Mutating a minibinder against a PpiC domain-containing protein

The target was a PpiC domain-containing protein from Verrucomicrobiota: MNLLPFCLLTSLLLCCGQGMMLRADTESDPTVGSSGEIELHQSDVLASLGTLGRVEKEALARDPSVLRQLVRSLLIQRVVMEEALSKQWDEEPSIQPLLKSVREAAITDSYLKFISRPPESYPSEGELKLAYENGRAALTVPRSFRLAQIFVADASGADKKLKTVQQRLKDDPDSFVRIARELSEEKESASRDGEIGWLTEQQIQPEILAQLPKLKMNVVSAPVRLKDGWHFLKLLDLREPFTPIFDQVRVQLAQRLRADKVRANMQSYMAELSHNHPVAVNEVELSKLLQEVPSPAAPAHP

The starting minibinder: MSRRELLDRLRESARRRLSPEEREALERLLDDADVIVIPDERNPSGRYRLFYDDDGVLVVYVSGDTVEVVDVREVRRR

Co-folded model of the target and the binder:
């Protein structure tokens, strides 16, 4: 599933009749396509492939003709670019600030990435194990309970409904799902066979949590009174707490530590930069500038 | 939807209250390379997917088409 071009690809099929005579060296940067004198080279396509996200790369893997369409799009973009340049569009006053902004962003972003990169040896095995031990508590998955309910709200008619639910459960314990769908007054779980889902001990109300040790698996409880009404509970499953072992988290933890180090290195660089290059702000001029910020409804002045 | 916004909604919502928007955001988050995948010993098709960062801990159980939020916590940083 590797969509990225391989730097080791040294050959290109010459399919448009121009590739036969475009270069003296078949190991150089071969032409992939052309439109008149405008040429698209392998390096151009490889650069474009490097900018693709996961979705685009998956599309390319599923259908190789997507690569041909990419090449065509890149060629058409170059034709548009050549026309724009022939009309000196890059010199338009409205375009110049954008070009400056994009250039400055590209330079500064790539440089900051370079100076913030940690050594390839980071994290060491010892650093990684220490991070795991320091983070064990956060990685521990608590004990959790899979619960279902029938809820009867504390409202007029509740006593009768409670008796109805109790009697139907007594007559046919397997009717829990039907009773939940028909009679439960908590609509979300009622529409899902009474199922609430998995809850940790911290997510369960104390009155309900106190009943759980008394329940057998899949046996419906007596009604549990809460402030909002009565809950008939069914314990569907139980998961004991567990902590992932080091080998289960090693890769992701290393990736996280590297990302954290990048951020720390960036912060250190910016702090050092600010110390060595003090910044002065003219607050009077800043205030004047804020007064000139256009409102969203400000009239355009042609 | 941002990762922080999703985690905040899951904490406030408690339990299995996933809107379609929240479910889609959750699935995007859990496809991230930062997610720890732990096999469920009791169910060969089941996976715990654990996400742990400065915003908190999220544990999701995935089995076939089933997606269940198991744990959502804040993590205090020093």
């Amino acid at each position: 599933m590797n969509l990225l071009p391989f730097c080791l690809l040294t050959s290109l099929l010459l399919c448009c009749g121009q590739g036969m005579m475009l270069r003296a060296d078949t190991e150089s940067d071969p032409t992939v396509g052309s439109s008149g004198e405008i040429e698209l080279h392998q390096s151009d396509v490889l650069a474009s492939l490097g900018t693709l996200g996961r979705v685009e790369k998956e599309a390319l893997a599923r259908d190789p003709s997507v690569l041909r369409q990419l090449v065509r799009s890149l060629l058409i973009q170059r034709v548009v670019m050549e026309e724009a340049l022939s009309k000196q569009w890059d010199e338009e006053p409205s375009i110049q600030p954008l070009l400056k902004s994009v250039r400055e962003a590209a330079i500064t972003d790539s440089y900051l990435k370079f100076i913030s990169r940690p050594p390839e040896s980071y994290p060491s095995e010892g650093e990684l194990k220490l991070a795991y031990e320091n983070g064990r508590a956060a990685l521990t998955v608590p004990r959790s309970f899979r619960l279902a309910q029938i809820f009867v709200a504390d409202a007029s008619g509740a006593d009768k409904k409670l008796k109805t639910v109790q009697q139907r459960l007594k007559d046919d314990p397997d009717s829990f799902v039907r009773i939940a769908r028909e009679l439960s007054e908590e609509k979300e779980s009622a529409s899902r066979d009474g199922e609430i889902g998995w809850l940790t001990e911290q997510q369960i109300q104390p009155e309900i949590l106190a009943q759980l040790p008394k329940l057998k698996m899949n046996v419906v409880s007596a009604p549990v009174r809460l402030k909002d009404g009565w809950h008939f509970l069914k314990l569907l499953d139980l998961r004991e707490p567990f902590t992932p072992i080091f080998d289960q988290v090693r890769v992701q933890l290393a990736q996280r530590l590297r990302a954290d180090k990048v951020r720390a290195n960036m912060q250190s660089y910016m702090a050092e930069l600010s110390h060595n290059h003090p910044v002065a702000v003219n607050e009077v001029e800043l205030s004047k500038l804020l007064q000139e910020v256009p409102s969203p409804a400000a009239p355009a002045h042609p | 939807m941002s990762r922080r916004e999703l985690l905040d909604r899951l904490r406030e919502s408690a339990r299995r209250r996933l809107s379609p928007e929240e479910r889609e955001a959750l699935e995007r988050l859990l496809d991230d390379a930062d997610v720890i995948v732990i096999p469920d010993e009791r169910n060969p098709s089941g996976r715990y997917r654990l996400f742990y960062d400065d915003d908190g801990v999220l544990v999701v159980y995935v089995s076939g088409d089933t997606v269940e939020v198991v744990d959502v916590r804040e993590v205090r940083r020093r």

All structures and binding outcomes here were computed predictions, not measurements.

For binding to the target, R42T was predicted to be detrimental. In the starting binder, R42 reached from a loop to form a salt bridge with target D237, although it also sat near the like-charged target R239. The shorter, neutral threonine kept no consistent contact, suggesting that the salt bridge outweighed the repulsion. The starting design remained the current lead.

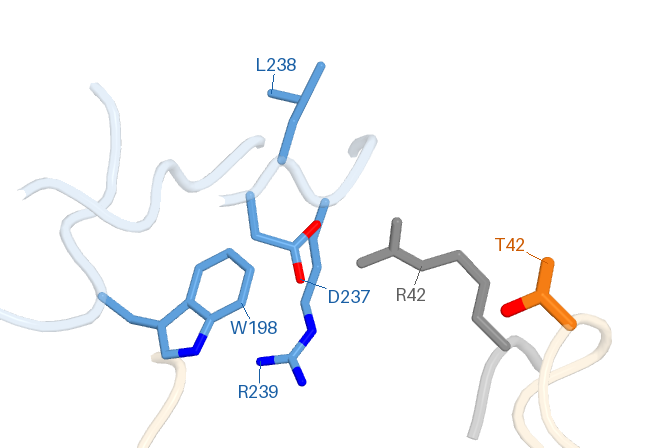
R42T beside target D237 and R239, with the old side chain in gray, the new one in orange and target residues in blue. Here and below, any dashes link polar atoms that lie close in one sampled model; the discussion ignores those that don't recur across predictions.

The predicted outcome for V59I+R73K, compared with the current lead, was a gain. On binder strand 3, the larger isoleucine still rested against target V141. On strand 4, lysine preserved arginine's hydrogen bonds to the backbone of target A138 and T140, and also nestled against A138. A closer fit may have helped, though neither mutation was tested alone. Both were carried forward.

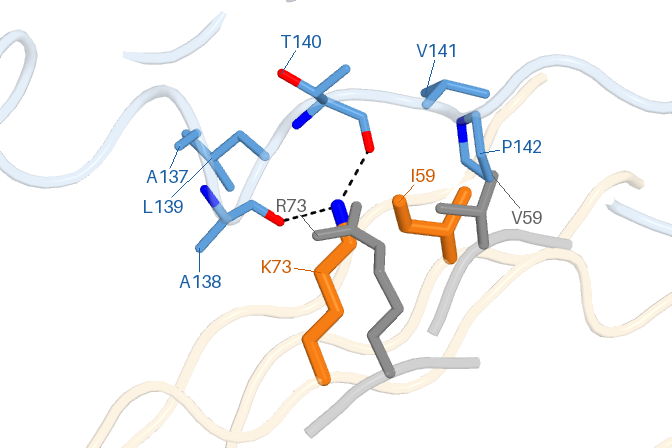
V59I+R73K with target A138, T140 and V141.

Set against the current lead, Y61V+E68S was predicted to be far inferior. Y61 on binder strand 3 had lain against target R239, while E68 on strand 4 formed a salt bridge with that arginine and touched target W198. With both shortened, the binder could not be placed reliably. The aromatic ring, the negative charge or both probably mattered.

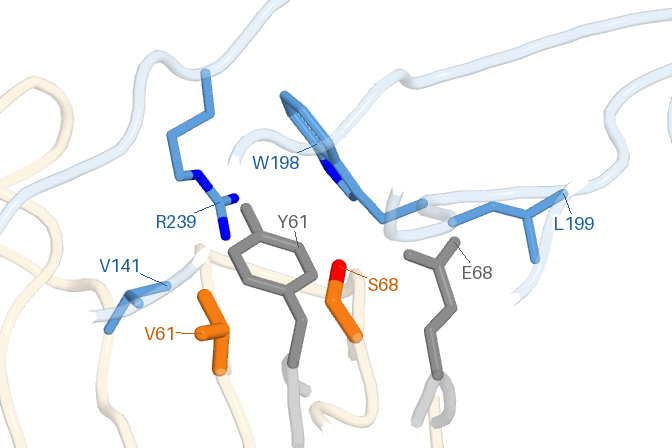
Y61V+E68S with target W198 and R239.

The D54S mutant showed essentially unchanged predicted binding. D54, in a binder loop, had formed salt bridges with target R256 and R263 while sitting close to the negative target D260. Serine only grazed these residues. Relief of that repulsion, along with new contacts such as a salt bridge from binder D34 to target R256, may have offset the loss. The mutation was not kept.

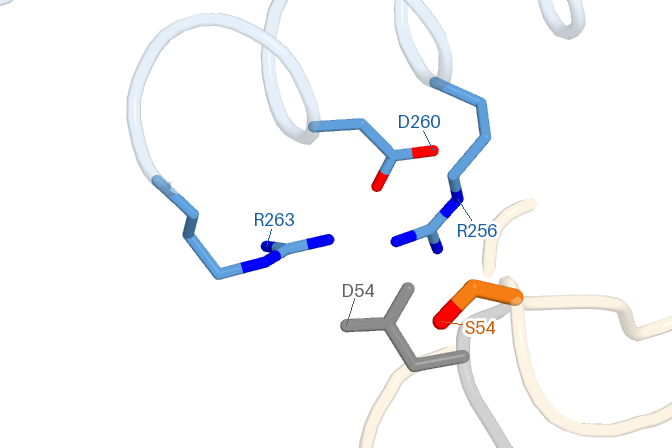
D54S with target R256, D260 and R263.

The effect of R17Y+D54Y was a large drop in modelled binding. Tyrosine in binder helix 1 gave up R17's salt bridge with target E188 and found no stable partner. The loop tyrosine merely brushed target R256, losing D54's salt bridges. Since serine had been tolerated at 54, the likelier causes were tyrosine's bulk there, the change at 17, or both.

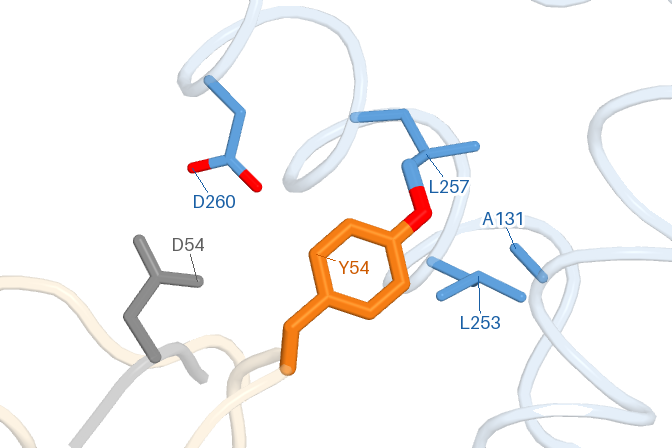
D54Y with target L253, L257 and D260, the old binder laid onto the new pose.

For target binding, L50I+D53N was predicted to be beneficial. Both mutations lay on binder strand 2, and their own contacts explained little. Isoleucine traded leucine's packing against target L139 for glancing contacts with target L139, V141 and P244, while position 53 stayed at the fringe of target R256. Elsewhere, binder R17 gained a hydrogen bond to the backbone of target W198, and binder D34 gained a salt bridge with target R256, so a small shift in seating may have helped. This mutant became the current lead.

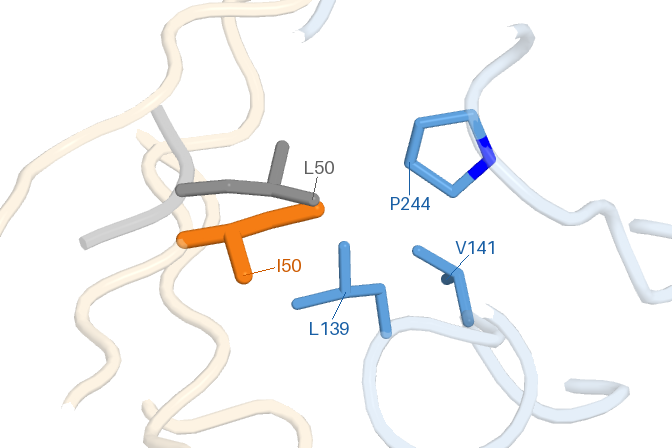
L50I with target L139, V141 and P244.

The computed outcome for R17M, relative to the current lead, was a loss. Methionine is long and flexible like arginine, but its side chain cannot donate a hydrogen bond. The link from binder helix 1 to the backbone of target W198 disappeared, leaving only a faint touch on target Q203, which plausibly accounted for the decline.

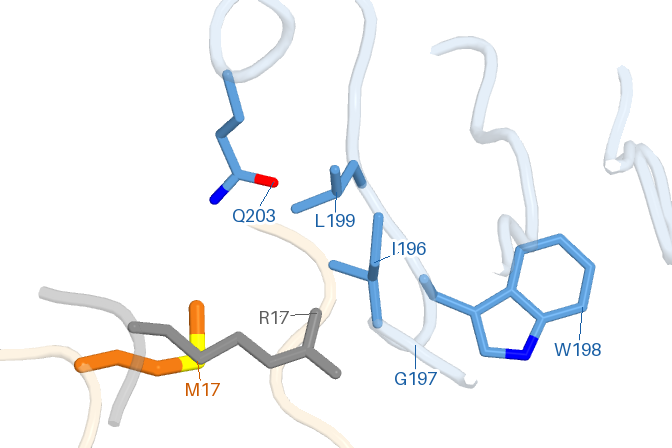
R17M with target W198 and Q203.

Compared with the current lead, R3Y+I59E proved far inferior in predicted binding. R3 in binder helix 1 had been near the like-charged target R54, and binder I59 had covered target V141. The mutant had no dependable bound arrangement. Pushing a charged glutamate against a hydrophobic valine was a likely cause, although the change at position 3 could not be excluded.

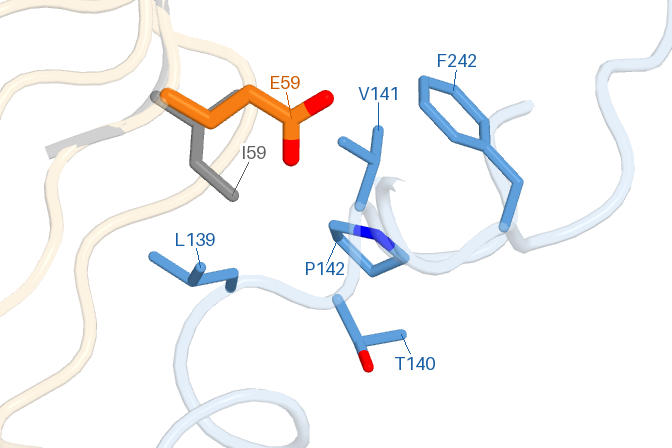
I59E with target V141, P142 and F242, the mutant laid onto the earlier design's pose.

The R3N+V57F mutant showed greatly reduced predicted binding. Asparagine removed the positive charge near target R54, while phenylalanine replaced a compact valine on binder strand 3 that had fitted against target A138. Again, the binder's placement was uncertain. The ring may have been too large, but both mutants that changed R3 fared badly, so that position remained a suspect too.

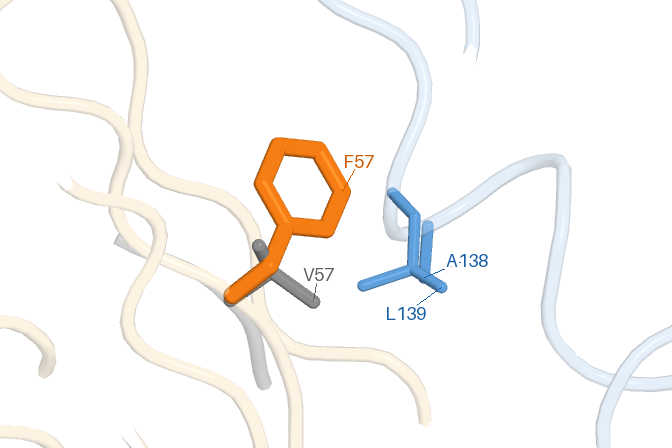
V57F with target A138 and L139.

The effect of I36A+I50M on modelled binding was a steep reduction. I36 on binder strand 1 had pressed against target V249, which alanine could scarcely reach. Methionine at 50 made fuller contact with target L139 and P244 than isoleucine had, yet this did not rescue the pair. Lost hydrophobic contact at 36 was a reasonable explanation, though it was not isolated.

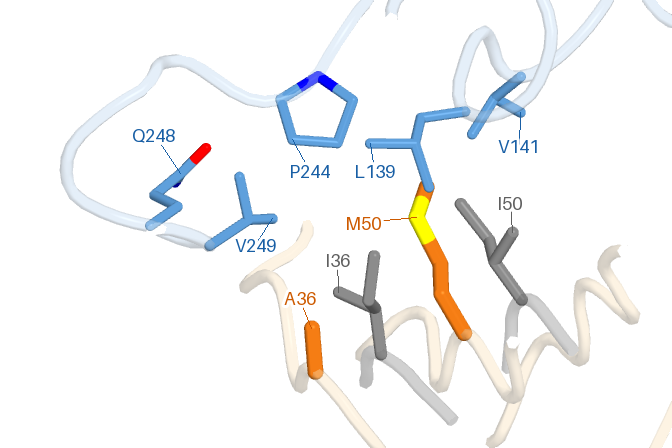
I36A+I50M with target L139, P244 and V249.

For binding to the target, R17Q+R42W was predicted to be strongly detrimental. Glutamine, though polar, did not keep R17's hydrogen bond to the backbone of target W198. Tryptophan lost R42's salt bridge with target D237 and its hydrogen bond to the backbone of target L238. Together with the earlier single mutations, this suggested that arginine's reach and polar tip were useful at both sites.

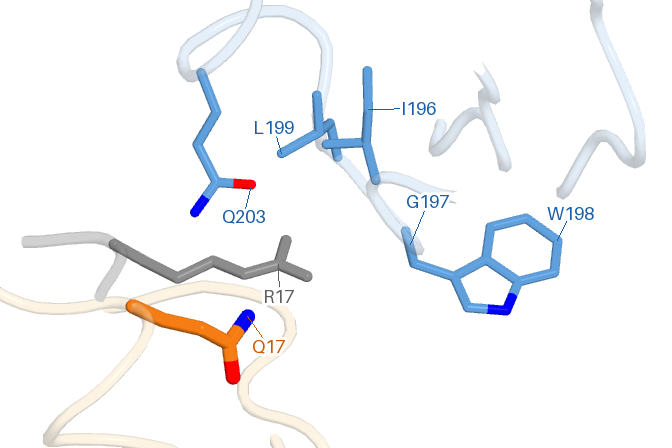
R17Q with target W198 and Q203.

The predicted outcome for R16A+K73M, against the current lead, was a loss. Position 16 in binder helix 1 had no persistent contact before or after. At 73, methionine lacked the amino group that could bond to the backbone of target A138 and T140, and it only skimmed A138. The contacts therefore pointed to K73M as the likelier cause.

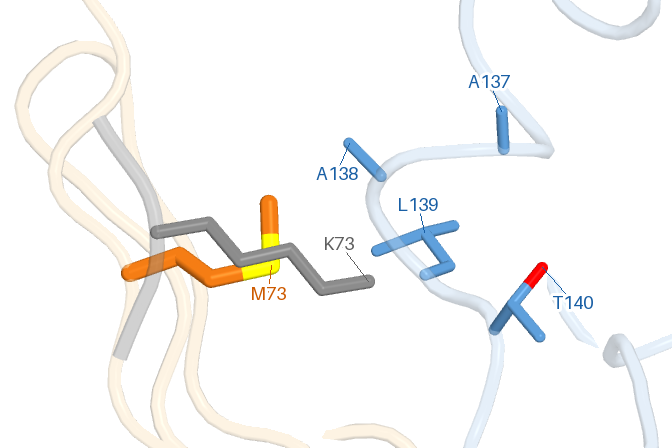
K73M with target A138 and T140.

When V70N+K73Y was set against the current lead, its computed binding was far inferior. On binder strand 4, position 70 exchanged a nonpolar contact with target P142 for a hydrogen bond from its own backbone to target Q203. Tyrosine at 73 lost lysine's hydrogen bonds and made no lasting contact. Binder R17 and D71 also let go of target W198 and P142, respectively, suggesting a wider disturbance.

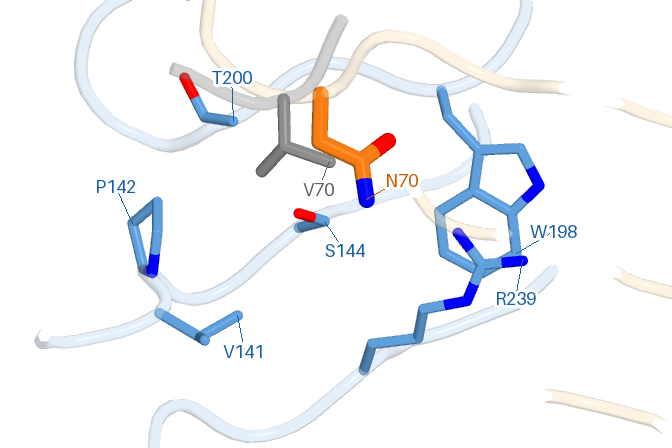
V70N with target P142, W198 and T200.

The D71W mutant showed reduced predicted binding. On binder strand 4, tryptophan kept aspartate's contact with target P142 and extended to target T200 and Q202. However, binder I38 lost target F242, binder V57 lost target A138, and binder K73 lost its hydrogen bond to that alanine. The large ring seemed to gain local contact at the expense of the overall fit.

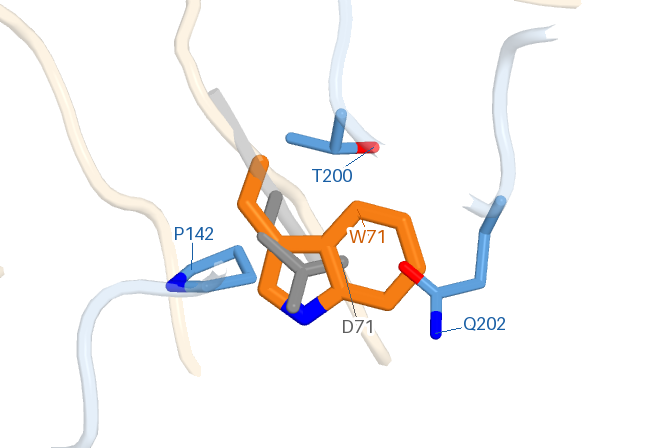
D71W with target P142, T200 and Q202.

The effect of Y52F was an improvement in modelled binding. Tyrosine on binder strand 2 had leaned on target L139. Phenylalanine, which lacks only the hydroxyl, kept that contact and also settled against target Q252, L253 and R256. Binder D32 gained a salt bridge with target R256 as well. Removing the polar group probably let the ring sit more snugly beside the target's leucines. Y52F joined the current lead.

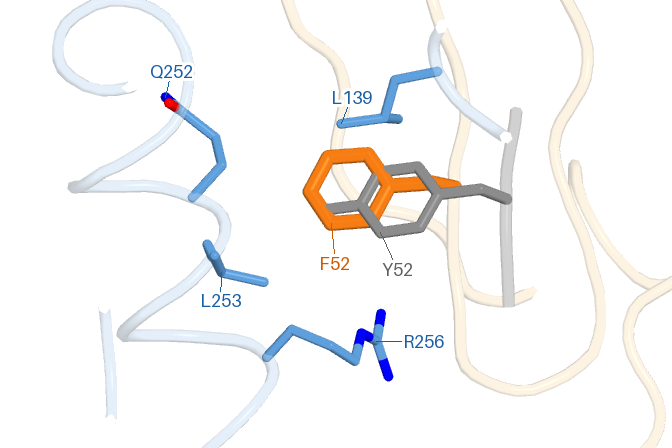
Y52F with target L139, Q252, L253 and R256.

For target binding, Y48R was predicted to be detrimental. Y48 on binder strand 2 had spanned target V141 and F242, whereas arginine held only F242. An aromatic ring probably suited this hydrophobic patch better than a flexible, charged side chain, particularly with the positive target R239 nearby.

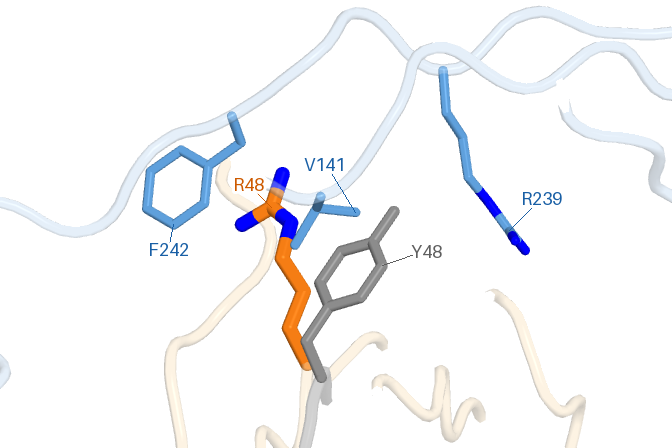
Y48R with target V141, R239 and F242.

The computed outcome for A33L+D54A, compared with the current lead, was a large loss. Binder loop position 33 made only slight contact with target R256 as either residue. Alanine at 54 removed a salt bridge with target R263, along with the repulsion from target D260. Given the earlier tolerance of D54S, these contacts did not explain the size of the drop.

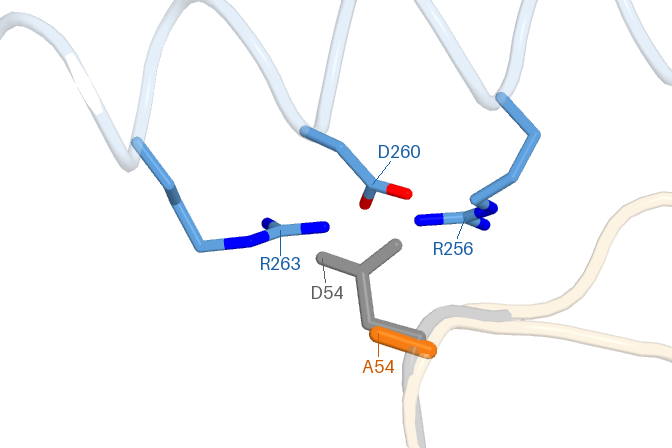
D54A with target R256, D260 and R263.

The best design overall carried L50I+Y52F+D53N+V59I+R73K. It had a confidently modelled interface and was predicted to bind far better than the starting design.

Its sequence: MSRRELLDRLRESARRRLSPEEREALERLLDDADVIVIPDERNPSGRYRIFFNDDGVLIVYVSGDTVEVVDVKEVRRR

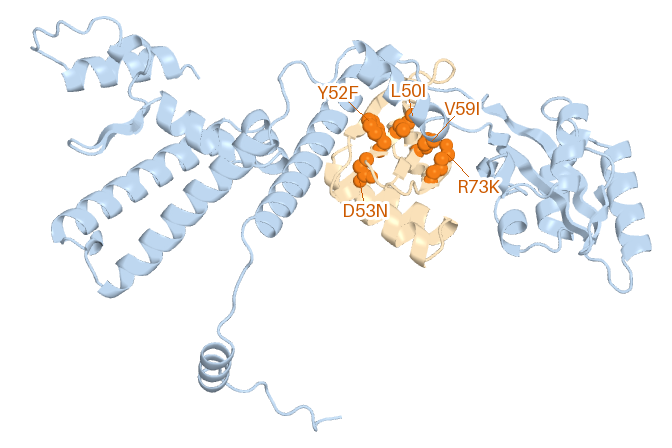
The whole final complex, with the target in pale blue, the binder in pale orange and side chains that differ from the start as orange spheres.

For this target, the predictions favored a binder whose strands presented closely fitting hydrophobic side chains. The clearest case was phenylalanine at binder position 52, beside target L139 and L253, with tyrosine at 48 against target V141 and F242. Paired mutations gave less direct support to binder I36 against target V249, a compact V57 against target A138, I59 against target V141 and V70 against target P142. Binder I50 and N53 were favored as a pair, despite little direct contact.

Around that core, the predictions favored long, charged side chains with specific partners: binder R17 for the backbone of target W198, R42 for target D237, and K73 for the backbone of target A138 and T140. They also supported keeping the binder's aromatic Y61 and acidic E68 beside target R239, and salt bridges from binder D32 and D34 to target R256 accompanied gains.

The predictions argued against replacing the binder's positive anchors with neutral residues, putting arginine at 48, or adding a bulky ring at 71. With less certainty, they also disfavored a charge at 59, a small residue at 36 and an aromatic ring at 54 or 57.